# Side-chain swaps in a minibinder for ketosteroid isomerase

Our target is ketosteroid isomerase from Bacteroidota: MKSNIETIKELYQDFSKGDTNAIKEKFAPDIEWIQMKGFPNGGHHIGFDAILKNVFQNFGDNWTSWAATIDEYVDAGESVFAIGRYKGTYAKTGKSMTSDFAHRYVLKNGKITKFTQYTDTKLVAEVME

We start from this 63-residue minibinder: GPKTKEEQIKDLQEQYARLERMKVVAVKKAEDDGESEEDVSATRGNFLLQMDQTAGMIKELKQ

Folding the sequences together gives this model.
């Protein structure tokens, strides 16, 4: 039986491959995806199509590069935390940043029902100015 | 005026091509800077995800 932490580790492998179908298969139909207030796409996004459009696609339009790299996974039962760092270069300014994050995933029946982003939004906002 | 379906498809095709070029540049820079394989893979993956989404949007518009 696949554990929640194994599912999230696979999720980040799916991201690294750009495997949209594999990512979608891990999401509950009504997944709630919460980007931290103050982040460029801050707010709540419900369901895979909204997440793909409003969260994932946003980085291609405004950043010459963007990466989320995981340093550590923490098994918290029905939640899994992925601790890592963003790196990005904003297209308009040419400025680069690194910002630490925690991603919290809540899972039920092997599907992700909720994602919450915690990060330093000031570091991201500063390179956009 | 508002864009036609054909104009929307053309814009998405240009976006796909732009993402592919950006990916090549960003991956090479990360490699040249000596970034870890994990960082390079995350950089590549972000572009691949957006390219796959863009391709899906084109497919949807073509029915």
């Amino acid at each position: 039986m696949k554990s929640n932490i194994e599912t999230i580790k696979e999720l980040y492998q799916d991201f690294s491959k750009g495997d949209t179908n594999a990512i979608k298969e891990k999401f509950a139909p009504d997944i709630e995806w919460i980007q931290m207030k103050g982040f460029p796409n801050g707010g709540h996004h419900i369901g895979f199509d909204a997440i793909l459009k409003n969260v994932f696609q946003n980085f291609g339009d405004n950043w010459t590069s963007w990466a989320a790299t995981i340093d550590e996974y923490v098994d918290a039962g029905e939640s899994v935390f992925a601790i890592g760092r963003y790196k990005g270069t904003y297209a308009k300014t040419g400025k680069s940043m690194t910002s630490d994050f925690a991603h919290r995933y809540v899972l039920k029946n092997g599907k992700i029902t909720k994602f919450t982003q915690y990060t330093d939004t000031k570091l991201v906002a500063e390179v956009m100015e | 005026g508002p864009k036609t379906k054909e104009e929307q498809i053309k814009d998405l095709q240009e976006q796909y091509a732009r993402l592919e070029r950006m990916k090549v540049v960003a991956v090479k820079k990360a490699e040249d800077d000596g970034e870890s394989e994990e960082d390079v893979s995350a950089t590549r993956g972000n572009f691949l995800l957006q390219m796959d989404q863009t391709a899906g949007m084109i497919k949807e518009l073509k029915q």

Every structure and every change in binding here is a computer prediction, with nothing measured at the bench.

## Helix 2 and the loop before it

Let's begin with L48I, for which computed binding goes down. The binder's Leu48, on helix 2, rests against the target's Lys17, and with isoleucine there is no reliable picture of the complex. Isoleucine is just as greasy but branches closer to the backbone, so shape may matter here.

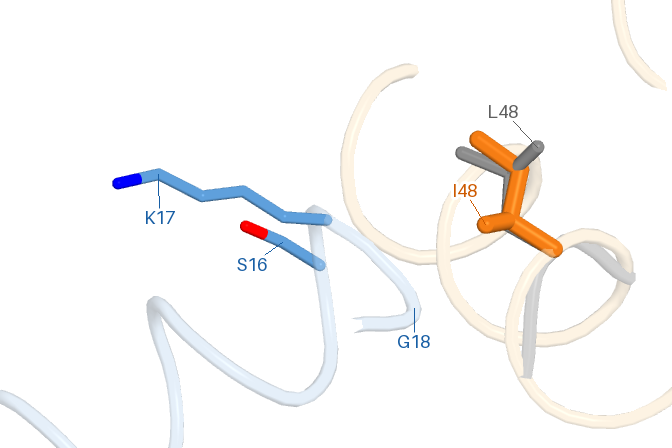
L48I laid onto the earlier pose, with the old side chain in gray, the new one in orange, and target residues Ser16, Lys17 and Gly18 in blue. Here and below, any dashes link polar atoms that lie close in one sampled model; the discussion ignores those that don't recur across predictions.

Now take E35R, again in the starting design. This mutant is expected to be a weaker binder. Glu35 sits in a binder loop and grazes the target's Lys87. The mutant's placement is uncertain, but putting a positive charge near that lysine plausibly causes repulsion.

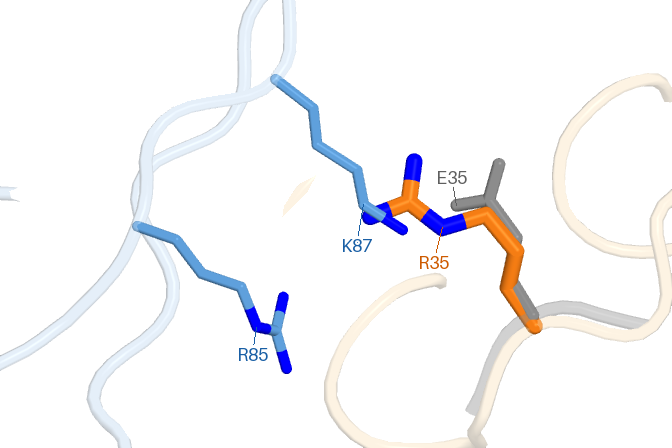
E35R overlaid on the earlier pose, near the target's Arg85 and Lys87.

What about E35D together with L49Y? Computed binding goes down, and no dependable arrangement emerges. Aspartate keeps the loop's charge but has less reach toward the target's Lys87. The binder's Leu49 nestles among the target's Phe15, Gly18, Thr20 and Phe56, where tyrosine may be too bulky or polar. Either swap could be responsible.

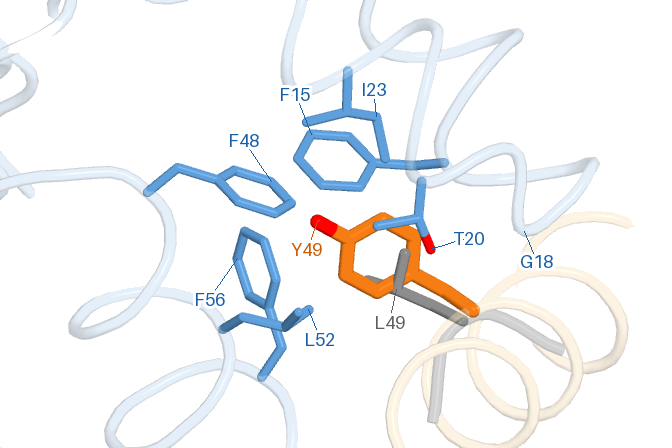
L49Y overlaid on the earlier pose, among target residues including Phe15, Gly18, Thr20 and Phe56.

Next comes S41I, on helix 2, and computed binding goes up sharply. Like serine, isoleucine only brushes the target's Ser16. The difference appears farther along the helix, where the binder's Asp52 now settles against the target's Gly18 and Thr20 and hydrogen-bonds to the Thr20 backbone. Perhaps isoleucine steadies the helix or its seating, though the local contact doesn't tell us. This mutant becomes the current lead.

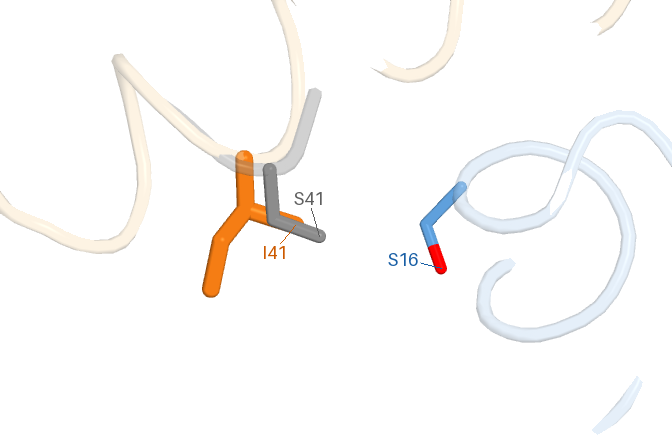
S41I beside the target's Ser16.

## Facing the target's Gly60 and Trp66

Into that lead goes N46L, and the result is expected to be a much weaker binder. Asn46, midway along helix 2, lies against the target's Trp66. You might think leucine would suit an aromatic neighbor, yet the mutant cannot be placed with confidence. The site may need asparagine's compact, polar amide.

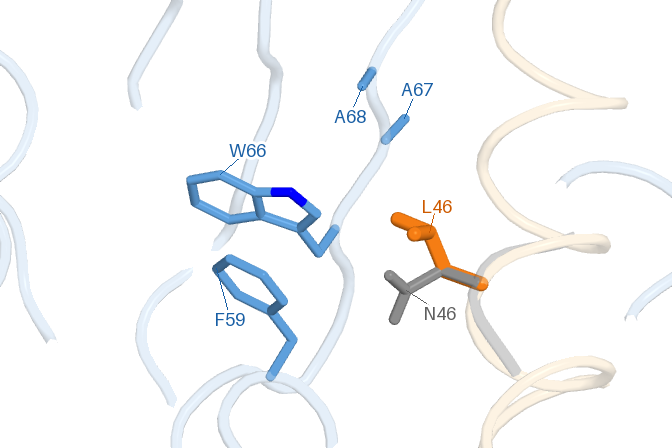
N46L superimposed on the earlier pose, with the target's Phe59, Trp66, Ala67 and Ala68.

One turn along, we have Q50Y. Computed binding drops steeply. In the current lead, Gln50 lies over the target's Gly60 and hydrogen-bonds to its backbone. We have no trustworthy geometry for tyrosine, but a rigid ring probably cannot approach the main chain as a flexible amide does.

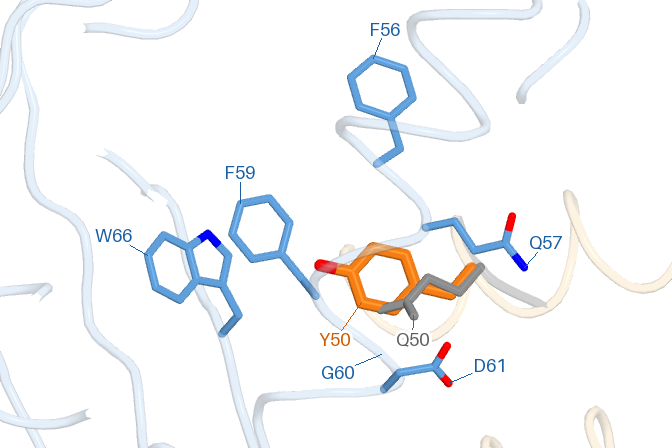
Q50Y superimposed on the earlier pose, with target residues including Phe56, Gln57 and Gly60.

With T43I, computed binding stays about the same. The binder's Thr43 skims the target's Trp66 and Ala67, and isoleucine adds only a light touch on Ser65. Elsewhere, the binder's Glu35 gains a salt bridge to the target's Lys87, while its Asp52 loses contact with the target's Gly18. These shifts may offset each other, and the swap is not kept.

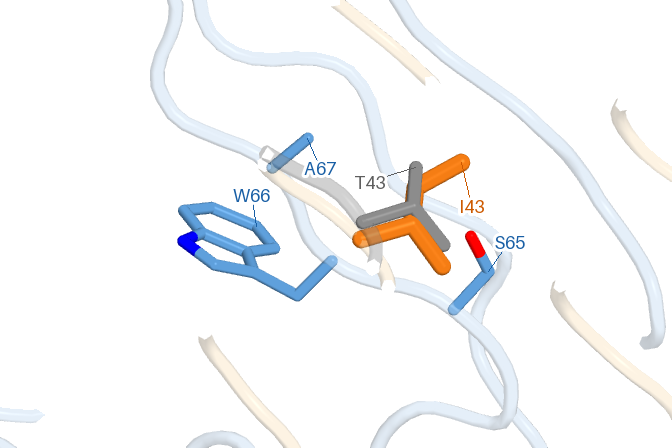
T43I beside the target's Ser65, Trp66 and Ala67.

## The acidic side chains of helix 2

Consider D52N, which is expected to be a far weaker binder. The binder's Asp52 fits against the target's Gly18 and Thr20, hydrogen-bonding to both the side chain and backbone of that threonine. Asparagine is nearly the same size, yet leaves the binding mode unresolved. That suggests the charged carboxylate matters as a hydrogen-bond acceptor.

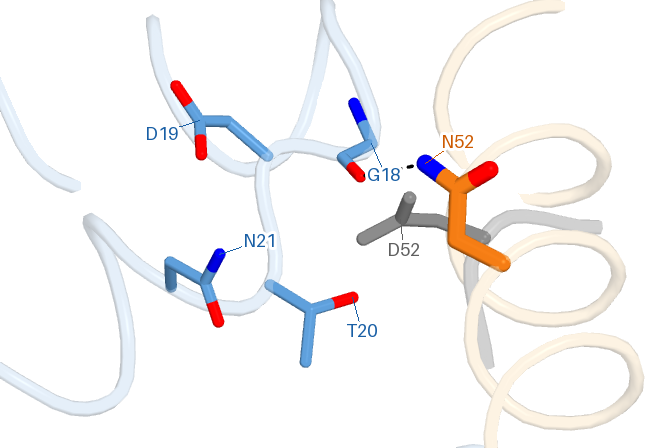
D52N with the target's Gly18, Asp19, Thr20 and Asn21.

At the same position, D52L sends computed binding a long way down. Again the complex is poorly defined. Leucine's side chain cannot hydrogen-bond to the target's Thr20 at all, which fits the same reading.

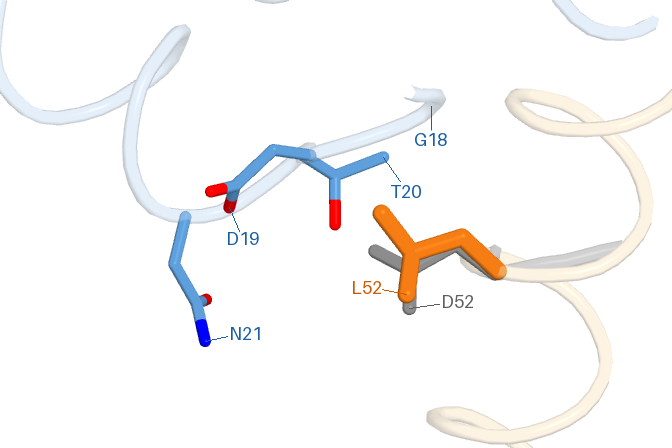
D52L set onto the earlier pose, alongside target residues Gly18 through Asn21.

Near the start of helix 2 we come to E38L, and this mutant is expected to bind much more weakly. The binder's Glu38 has only a glancing contact with the target's Thr69, and the leucine version finds no convincing fit. So faint a contact doesn't explain so large a loss.

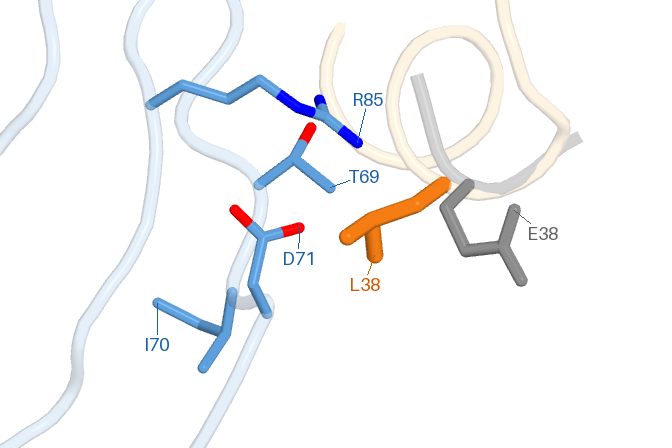
E38L set onto the earlier pose, near the target's Thr69, Ile70, Asp71 and Arg85.

Next door is D39Q, for which computed binding falls heavily. The binder's Asp39 hydrogen-bonds to the target's Thr69, forms salt bridges with Arg85 and Lys87, and leans on that lysine. Glutamine leaves the docking in doubt. It removes the charge and lengthens the side chain, possibly giving up those interactions with nothing in return.

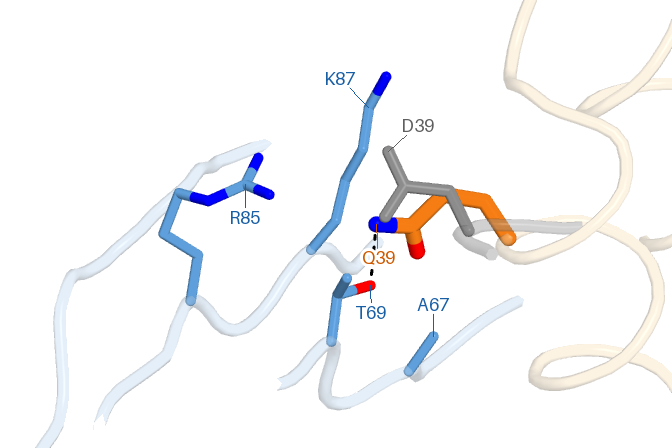
D39Q among the target's Ala67, Thr69, Arg85 and Lys87.

## Helix 1 and the target's Asp61

Over on helix 1, the swap is Q15K. The mutant is expected to be a stronger binder. The binder's Gln15 has no consistent partner, whereas lysine just reaches the target's Gln57 and Asp61. Attraction to that aspartate is a likely reason, since opposite charges can interact without tight packing. The current lead now carries S41I and Q15K.

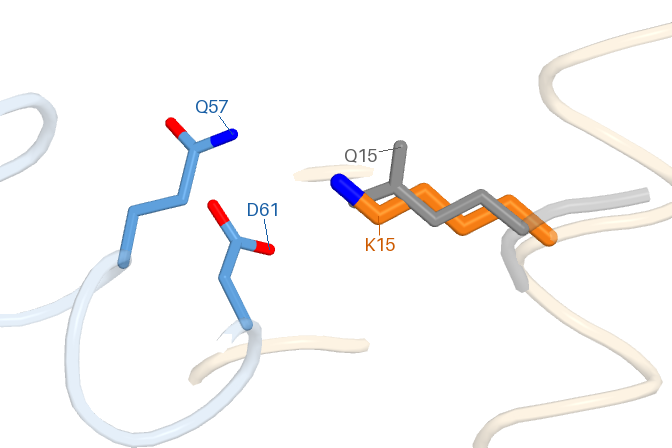
Q15K near the target's Gln57 and Asp61.

## Along the length of helix 2

We return to the middle of helix 2 with N46M. Computed binding goes down a great deal. Where the binder's Asn46 meets the target's Trp66, methionine offers a longer, flexible, nonpolar chain, and no clear complex results. Flexibility apparently cannot stand in for a small amide.

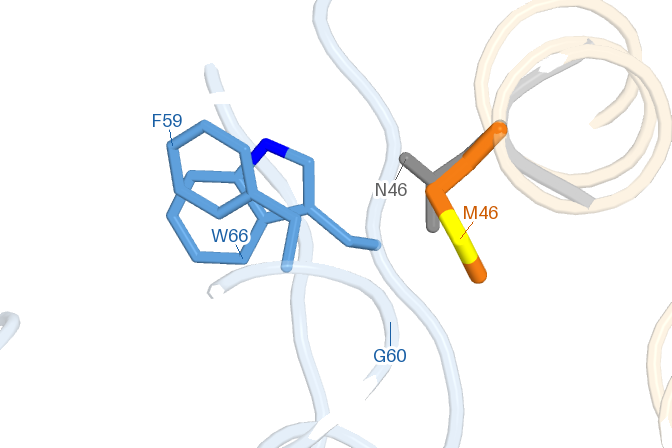
N46M mapped onto the earlier pose, with the target's Phe59, Gly60 and Trp66.

And N46I? It is expected to be a far weaker binder, with no settled position against the target's Trp66. Leucine, methionine and isoleucine differ in shape, so their shared problem is probably extra bulk, lost polarity or both.

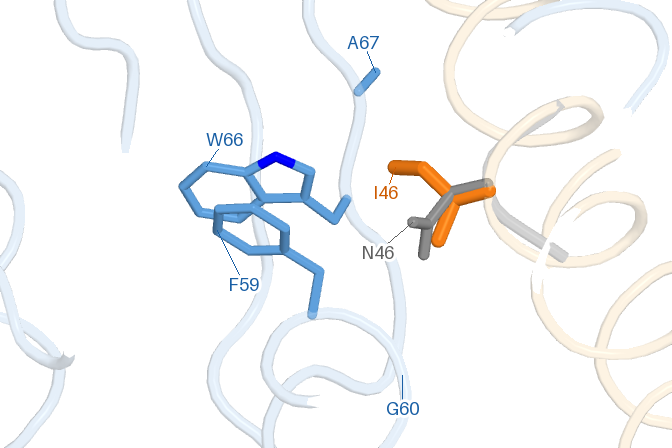
N46I mapped onto the earlier pose, with the target's Phe59, Gly60, Trp66 and Ala67.

Now I41A, where computed binding plunges. Alanine keeps the faint contact with the target's Ser16, but the binder's Asp52 no longer sits snugly against the target's Gly18 and Thr20. That is the packing that arrives with S41I, so the larger side chain seems to help indirectly. Ile41 stays.

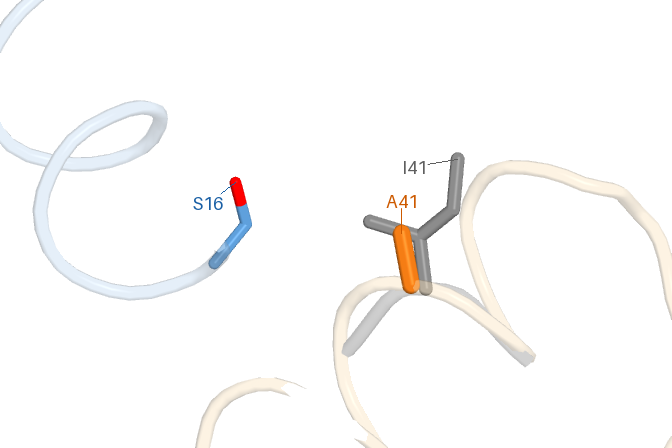
I41A beside the target's Ser16.

The next mutant combines D39V and Q53I, and it is expected to be a much stronger binder. Val39 gives up aspartate's hydrogen bond and salt bridges but stays against the target's Lys87. Ile53 trades a hydrogen bond to the target's Gln57 for packing against it, and keeps the contact with the target's Leu52, a natural partner for a nonpolar side chain.

Elsewhere, the binder's Glu35 closes on the target's Lys87 and forms a salt bridge, and its Asn46 gains a hydrogen bond to the backbone of the target's Phe59. Its Leu49 loses contact with the target's Thr20. Better nonpolar packing may help, and Glu35 may cover for the missing charge, but we cannot credit either swap alone. Both join the current lead.

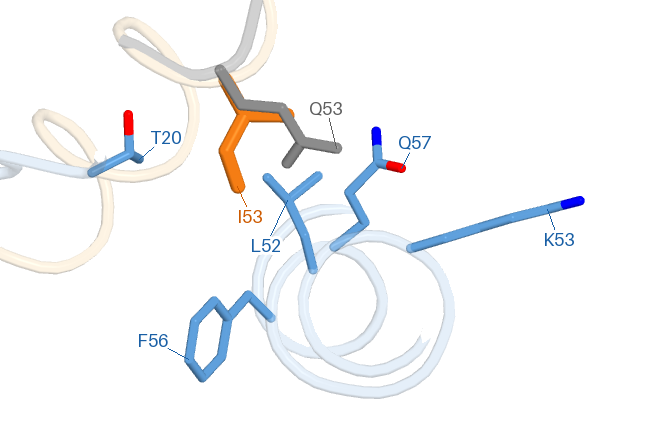
Q53I with target residues including Leu52, Phe56 and Gln57.

With M57Q, computed binding is essentially unchanged. The binder's Met57 scarcely meets the target's Gln57, while the new glutamine hydrogen-bonds to it. That bond may do little more than replace bonds to water, and the swap is left out.

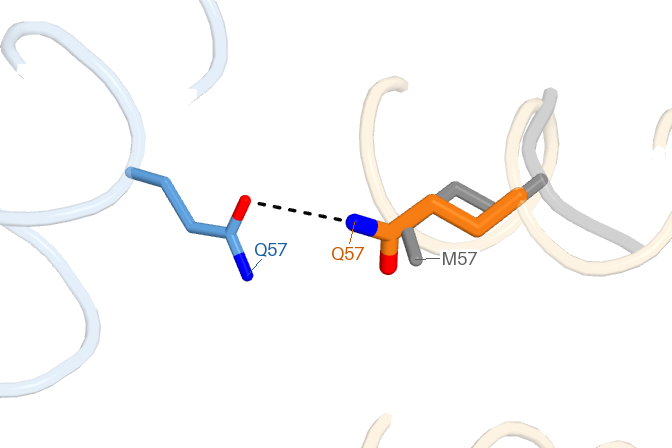
The binder's M57Q beside the target's Gln57.

## The interface as a whole

The best design overall carries Q15K, D39V, S41I and Q53I. Its interface is confidently modelled, and it is expected to be a far stronger binder than the start.

Here is its sequence: GPKTKEEQIKDLQEKYARLERMKVVAVKKAEDDGESEEVVIATRGNFLLQMDITAGMIKELKQ

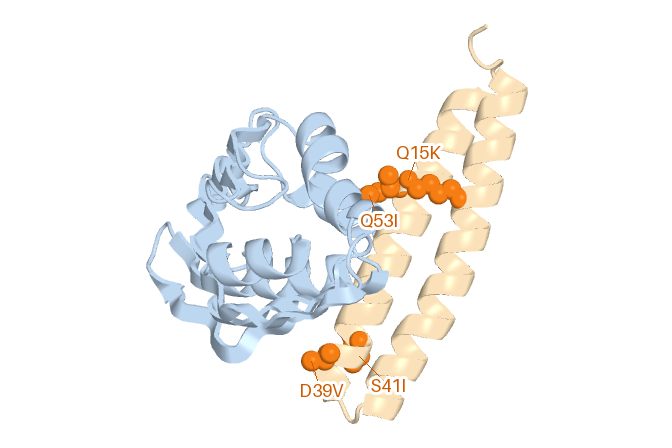
The whole complex, with the target in pale blue, the binder in pale orange, and the side chains from Q15K, D39V, S41I and Q53I as orange spheres.

So what does this target want? The predictions favor a helix 2 with specific polar side chains: Asn46 for the target's Trp66 and Phe59 backbone, Gln50 for its Gly60 and, in this design, its Phe56 backbone, and Asp52 for its Gly18 and Thr20.

Around these, they favor nonpolar contacts, with the binder's Leu48 on the target's Lys17 and its Leu49 against the target's Phe15 and Phe56. The binder's Ala42 and Phe47 meet the target's Ala67 and Ser65, though neither is varied here. Isoleucine is preferred at binder position 41, and Val39 and Ile53 are supported as a pair. At the edges, the binder's Lys15 and Glu35 offer opposite charges to the target's Asp61 and Lys87.

In the binder, the predictions argue against larger nonpolar residues at 46, tyrosine at 50, a neutral replacement at 52, isoleucine at 48, arginine at 35 and glutamine at 39. They also disfavor leucine at 38 and a small residue at 41, so a position that hardly meets the target can still matter a great deal to computed binding.